The target is GTP cyclohydrolase 1 type 2 from Peptoniphilaceae, possibly just one domain of it.

Target sequence: MSYLKVEIFVPKKYVVELANDLNEADILKEGCYDYAFSTMEVEGHWRPLEGANPFDGTVGQVQTRPEVKMEFRIKEEEREEVQRIIDRVHPYEVPVVNYIPLA

Starting nanobody, numbered sequentially along the chain: QWQLVESGGGLVQAGGSLRLSCTASGFIFSLLRMGWYRQTAGNEREWVALIKRSGTIYYADSVKGRFTISRDNAKNTVYLQMNSLKPEDTAVYYCTAEEQLGMYGYSEYWGQGTPVTVSS

Predicted starting complex, target first:
Amino acid sequence: MSYLKVEIFVPKKYVVELANDLNEADILKEGCYDYAFSTMEVEGHWRPLEGANPFDGTVGQVQTRPEVKMEFRIKEEEREEVQRIIDRVHPYEVPVVNYIPLA
Amino acid sequence: QWQLVESGGGLVQAGGSLRLSCTASGFIFSLLRMGWYRQTAGNEREWVALIKRSGTIYYADSVKGRFTISRDNAKNTVYLQMNSLKPEDTAVYYCTAEEQLGMYGYSEYWGQGTPVTVSS
């Protein structure tokens, strides 16, 4: 059975709803515990290039925005359900989500 | 100046149907992720349905099979067709819009709400 680390970059106000929905689906269960996840406050950095739209900054200028990185691990077979929950809850059309194989 | 204007709410008997509309102005509508929330008295707002700019659709379990969300980008309008209505569907219904502005940025917009009452 293969495990994945999930990293979700999300605005702080959505962390609780995302955790609740993941936990209700038994995604955040670790042995005799549930709600098993970690959070880190991070600064997102990016520089918009030509064709970036819509945009609240200037093309060619590096932007920053506070985000939360949510981390937890899942079984590989849970990936599609995790992605569906993220797609529903996350405010972004294309959220930044990483699925990282664990040894 | 943006606007989200809901219409189509009202009083309906259980088992009946209503169609809610939300017209958006002051946006590039095709870039918006559109949705509906509802709020019963004394409770927090509850998510109902979502249609992404890609066309992907999600529903709350409580409305699956009864409610249909759709969008018409030419009319800048999102719809919620509500069939087989139950008294539990009684709420104020809010149109929502979200627009991703960058890799990590977004804006969030809410309509004023349209009341729906489902009588037994």

All structures and binding effects described here were computed, not measured.

Design 1 carried Tyr58→Phe + Gln100→Glu and scored far below the starting nanobody, which remained the template (the best design so far). In CDR2, Tyr58 had hydrogen-bonded to target Asp87, while in CDR3, Gln100 had bonded to the backbone of target Glu93 and Val94. The variant could not be placed reliably. Both mutations removed hydrogen-bond donors, and one put a negative charge near Glu93, but their effects could not be separated.

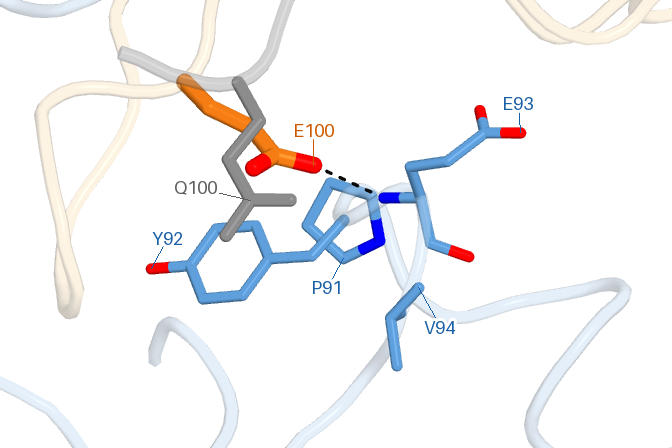
Gln100→Glu near target Tyr92, Glu93 and Val94, with the old side chain gray, the new one orange and target residues blue. Here and below, any dashes link polar atoms that lie close in one sampled model; the discussion ignores those that don't recur across predictions.

Design 2, Lys52→Arg in CDR2, increased predicted affinity and became the template. Lysine had formed a salt bridge with target Asp87 and a hydrogen bond to the Glu93 backbone. Arginine lay against both acidic residues, bonded to both backbones and moved the salt bridge to Glu93. Its broad guanidinium group probably spanned the pair better, outweighing the loss of the bond from binder Tyr58 to Asp87.

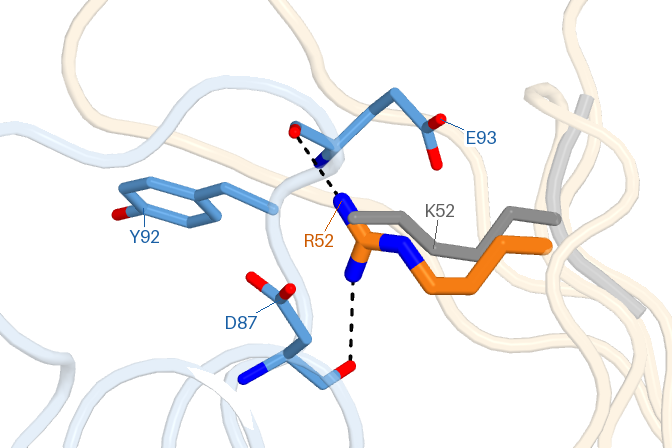
Lys52→Arg beside target Asp87, Tyr92 and Glu93.

Design 3 introduced Gln100→Tyr and was a much poorer predicted binder than the template. Glutamine had rested against target Tyr92 while bonding to the adjacent backbone. No dependable pose emerged with tyrosine, whose rigid ring may have been unable to reproduce that arrangement.

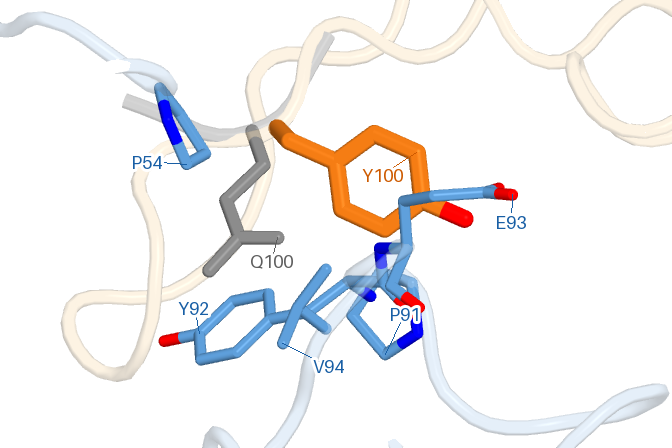
Gln100→Tyr overlaid on the template's pose, with target Pro54 and Pro91 through Val94.

With Gln100→Trp in design 4, predicted affinity fell sharply. The binding mode was again uncertain. Tryptophan can donate a hydrogen bond, but it was probably too bulky to approach the backbone of target Glu93 and Val94 as glutamine had.

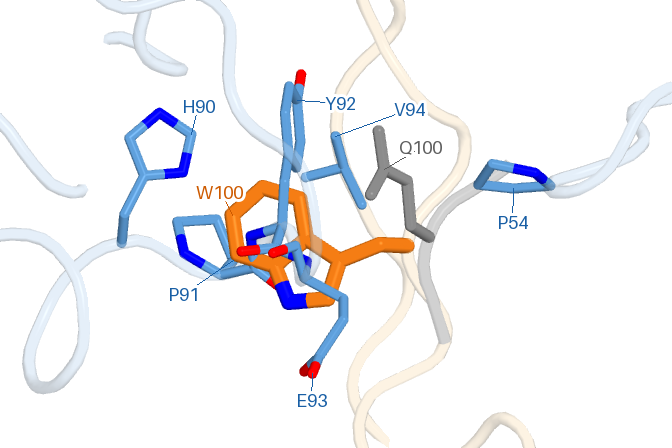
Gln100→Trp overlaid on the template's pose, with target Pro54 and His90 through Val94.

Design 5, Glu98→Ile in CDR3, scored above the template and replaced it. Glutamate had hydrogen-bonded to target Tyr14 and leaned on Pro91. Isoleucine kept only the proline contact, and binder Tyr104 lost touch with target Phe9. The contacts alone did not explain the gain, though a hydrocarbon side chain may suit the nonpolar proline ring better than a carboxylate that must shed water.

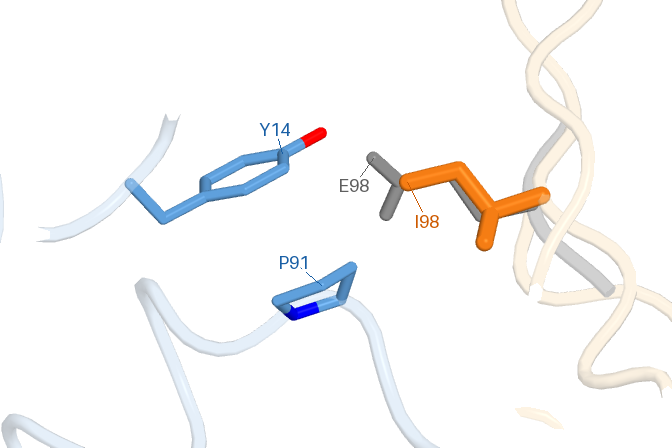
Glu98→Ile next to target Tyr14 and Pro91.

In design 6, Glu108→Tyr in CDR3 greatly decreased predicted affinity. This glutamate had made a salt bridge with target Lys13 and a hydrogen bond with Tyr14, both in a helix. The variant had no trustworthy pose, but a neutral ring could not have kept the charge pair, which is a plausible reason for the drop.

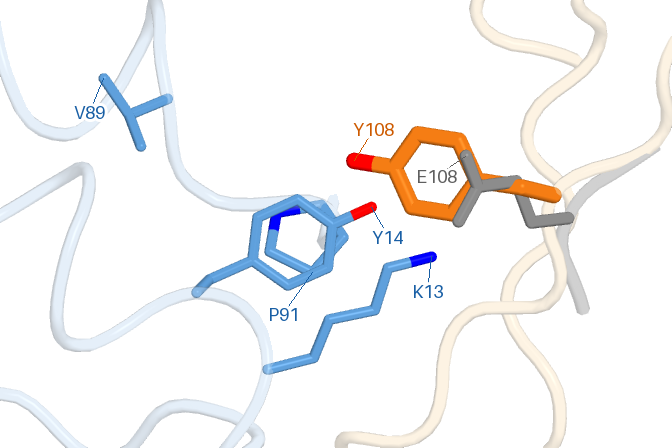
Glu108→Tyr overlaid on the template's pose, with target Lys13, Tyr14, Val89 and Pro91.

Design 7 had Gly102→Leu in CDR3 and scored far below the template. Glycine had only grazed target Trp46 and Pro54, and with leucine the complex could not be modelled with confidence. There may have been no room for a side chain, or the loop may have needed backbone angles that glycine adopts most easily.

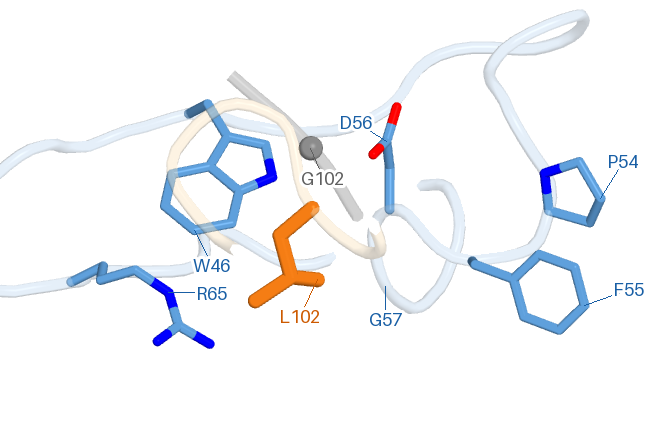
Gly102→Leu among target Trp46, Pro54, Phe55, Asp56 and Arg65.

Tyr58→Ile made design 8 a much poorer predicted binder. Like tyrosine, isoleucine sat against target Asp87 and Arg88. New contacts even appeared, from binder Leu31 to target Asn53 and from binder Arg52 to the target Tyr92 backbone, so the contacts did not account for the result. Perhaps a flat ring covered this helix surface better than a short, branched side chain.

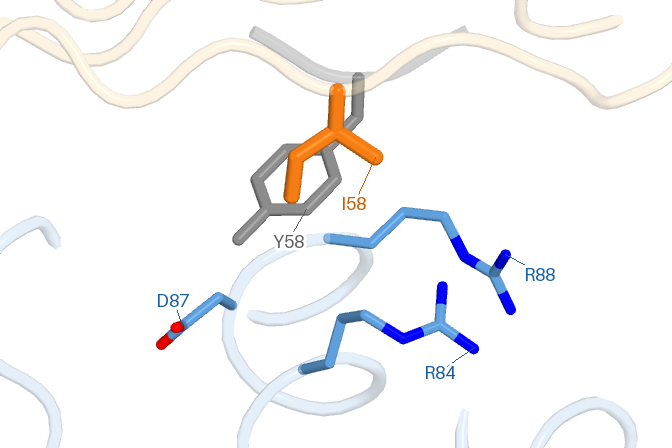
Tyr58→Ile facing target Arg84, Asp87 and Arg88.

Design 9, Tyr104→Lys in CDR3, lowered predicted affinity. The ring had nestled among target Gly44, Trp46, Arg65, Glu67, Tyr92 and Val96, mostly strand residues. Lysine gained a salt bridge to Glu67 but no longer reached Val96, and binder Arg53 and Ser54 lost their backbone hydrogen bonds to target Glu93. The new charge pair apparently did not make up for those losses.

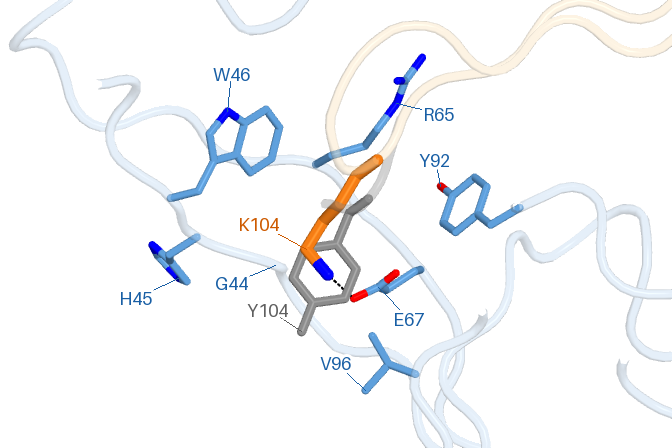
Tyr104→Lys among target Gly44, Trp46, Arg65, Glu67, Tyr92 and Val96.

Design 10, with Gln100→Arg, scored far below the template. Arginine offers hydrogen-bond donors and a charge opposite to that of target Glu93, yet it yielded no reliable pose. Together with the aromatic replacements, this suggested that the site depended on the size and geometry of glutamine's amide.

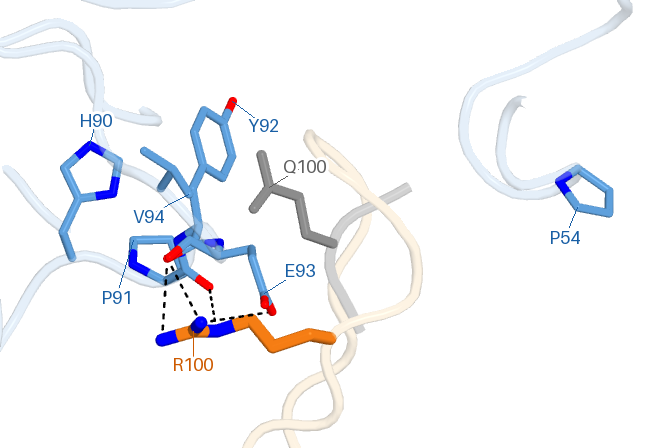
Gln100→Arg near target Pro54 and His90 through Val94.

Design 11 carried Tyr58→Val, and predicted affinity dropped steeply. The nanobody's placement was uncertain. Valine is smaller still than isoleucine, so the result fitted the idea that target Asp87 and Arg88 were better covered by a broad ring.

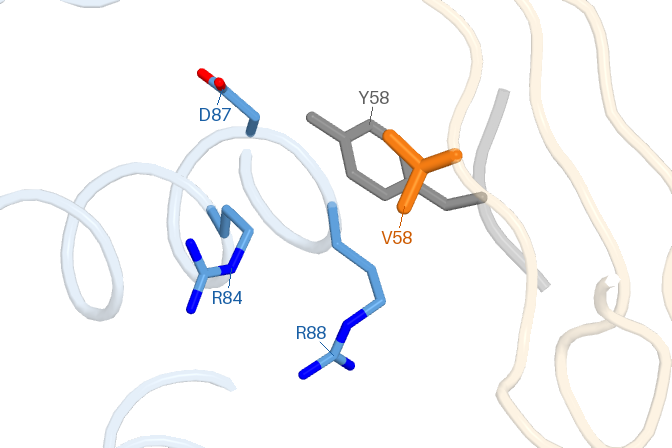
Tyr58→Val alongside target Arg84, Asp87 and Arg88.

Design 12 combined Arg33→Tyr + Gly105→Ile and was a far poorer predicted binder. In the template, Arg33 of CDR1 had bonded to the backbone of target His90, and Gly105 of CDR3 had lightly brushed target Arg65 and Tyr92. Losing that bond or crowding the loop could each have hurt, but with two mutations and no credible pose, the cause stayed open.

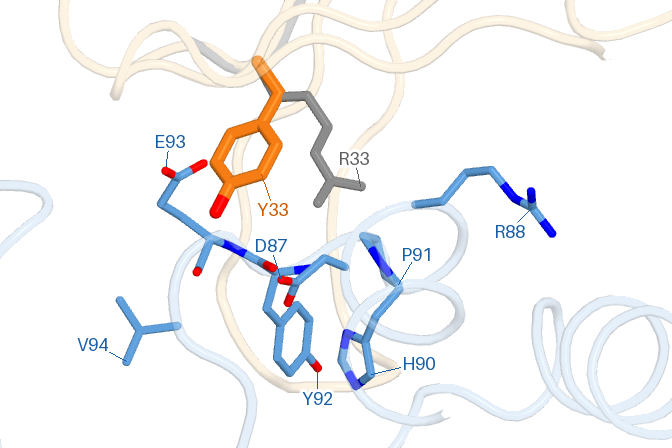
Arg33→Tyr overlaid on the template's pose, with target Asp87, Arg88 and His90 through Val94.

Design 13, Arg53→Tyr in CDR2, scored about level with the template and was not carried forward. Both residues touched target Glu93 and hydrogen-bonded to it through their own backbone. That bond needs no particular side chain, which may be why losing the positive charge mattered so little.

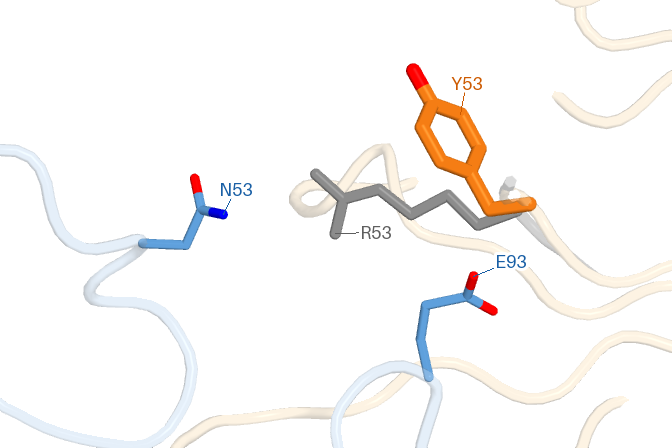
Arg53→Tyr near target Asn53 and Glu93.

Design 14 paired Leu31→His + Met103→Pro and was a better predicted binder, so both mutations entered the template. In CDR1, Leu31 had rested on target Pro54, whereas histidine only skimmed Ala52 and Asn53. In CDR3, proline kept methionine's contact with target Trp46. Elsewhere, binder Phe27 and Glu99 reached target Phe55 and the backbone of binder Leu101 bonded to Trp46, while binder Tyr104 lost its contact with target Arg65. Proline may have stiffened the loop in a useful shape, but neither mutation was tested alone.

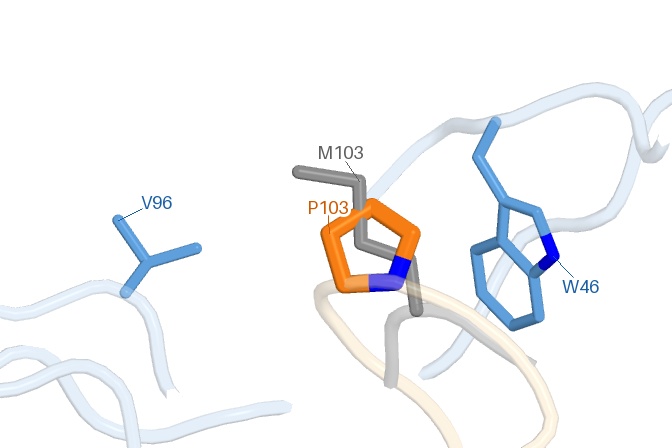
Met103→Pro beside target Trp46 and Val96.

With Gly105→Asp, design 15 scored above the template and took its place. Aspartate kept the backbone hydrogen bond that glycine by then made to target Tyr92, and added packing against Trp46 and Arg65 and a salt bridge to Arg65. These gains seemingly outweighed the nearby negative charge of target Asp56. The binder also gave up its contacts with target Phe55, while its Glu99 and Leu101 settled against target Pro54 and its Tyr104 reached target His45.

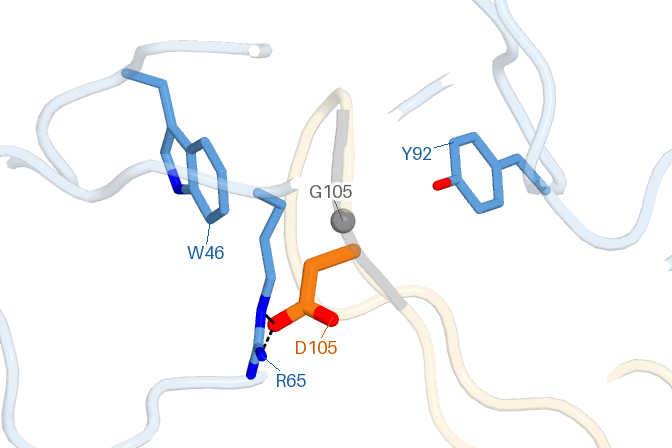
Gly105→Asp with target Trp46, Arg65 and Tyr92.

Design 16, Tyr104→Arg, brought a large decrease in predicted affinity. Arginine formed a salt bridge with target Glu67 but lacked the ring's contacts with Phe9, His45 and Val96. Among other shifts, binder Gln100 lost its bond to the target Val94 backbone. As with lysine, a charge pair seemed a poor trade for aromatic packing.

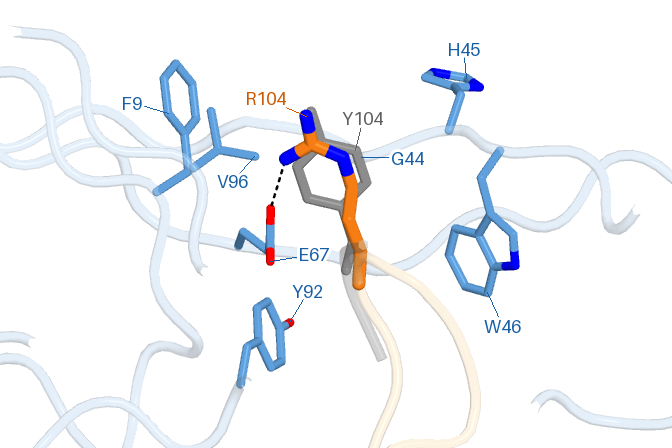
Tyr104→Arg among target Phe9, His45, Trp46, Glu67, Tyr92 and Val96.

Design 15 was the best overall and a far better predicted binder than the start, carrying Leu31→His + Lys52→Arg + Glu98→Ile + Met103→Pro + Gly105→Asp.

Its sequence: QWQLVESGGGLVQAGGSLRLSCTASGFIFSHLRMGWYRQTAGNEREWVALIRRSGTIYYADSVKGRFTISRDNAKNTVYLQMNSLKPEDTAVYYCTAIEQLGPYDYSEYWGQGTPVTVSS

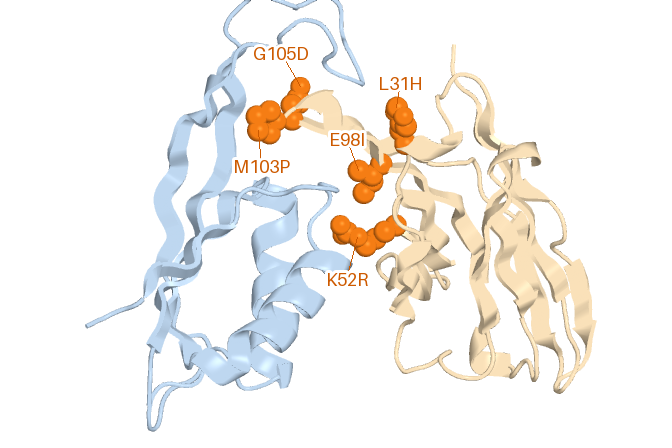
The whole final complex, with the target pale blue, the binder pale orange and side chains that differ from the start as orange spheres.

Against this target, the predictions favor a binder that grips the Pro91 to Val94 loop with both CDR2 and CDR3. On the binder, that means arginine at 52 to span target Asp87 and Glu93, glutamine at 100 to bond to the loop's backbone, and a nonpolar residue such as isoleucine at 98 against Pro91. They also favor tyrosine at 58, over target Asp87 and Arg88, and at 104, on the strand surface around target Trp46 and Val96. Binder Trp47, Leu50 and Tyr106 add packing in the model but were never varied.

Acidic side chains are favored at binder 105 and 108, opposite target Arg65 and Lys13. Binder His31 and Pro103 are supported only as a pair, and position 53 accepts either arginine or tyrosine. The predictions argue against larger residues at 100, leucine in place of Gly102, branched aliphatic residues at 58, tyrosine at 108, and giving up the ring at 104 for a positive charge, even when that charge finds a partner.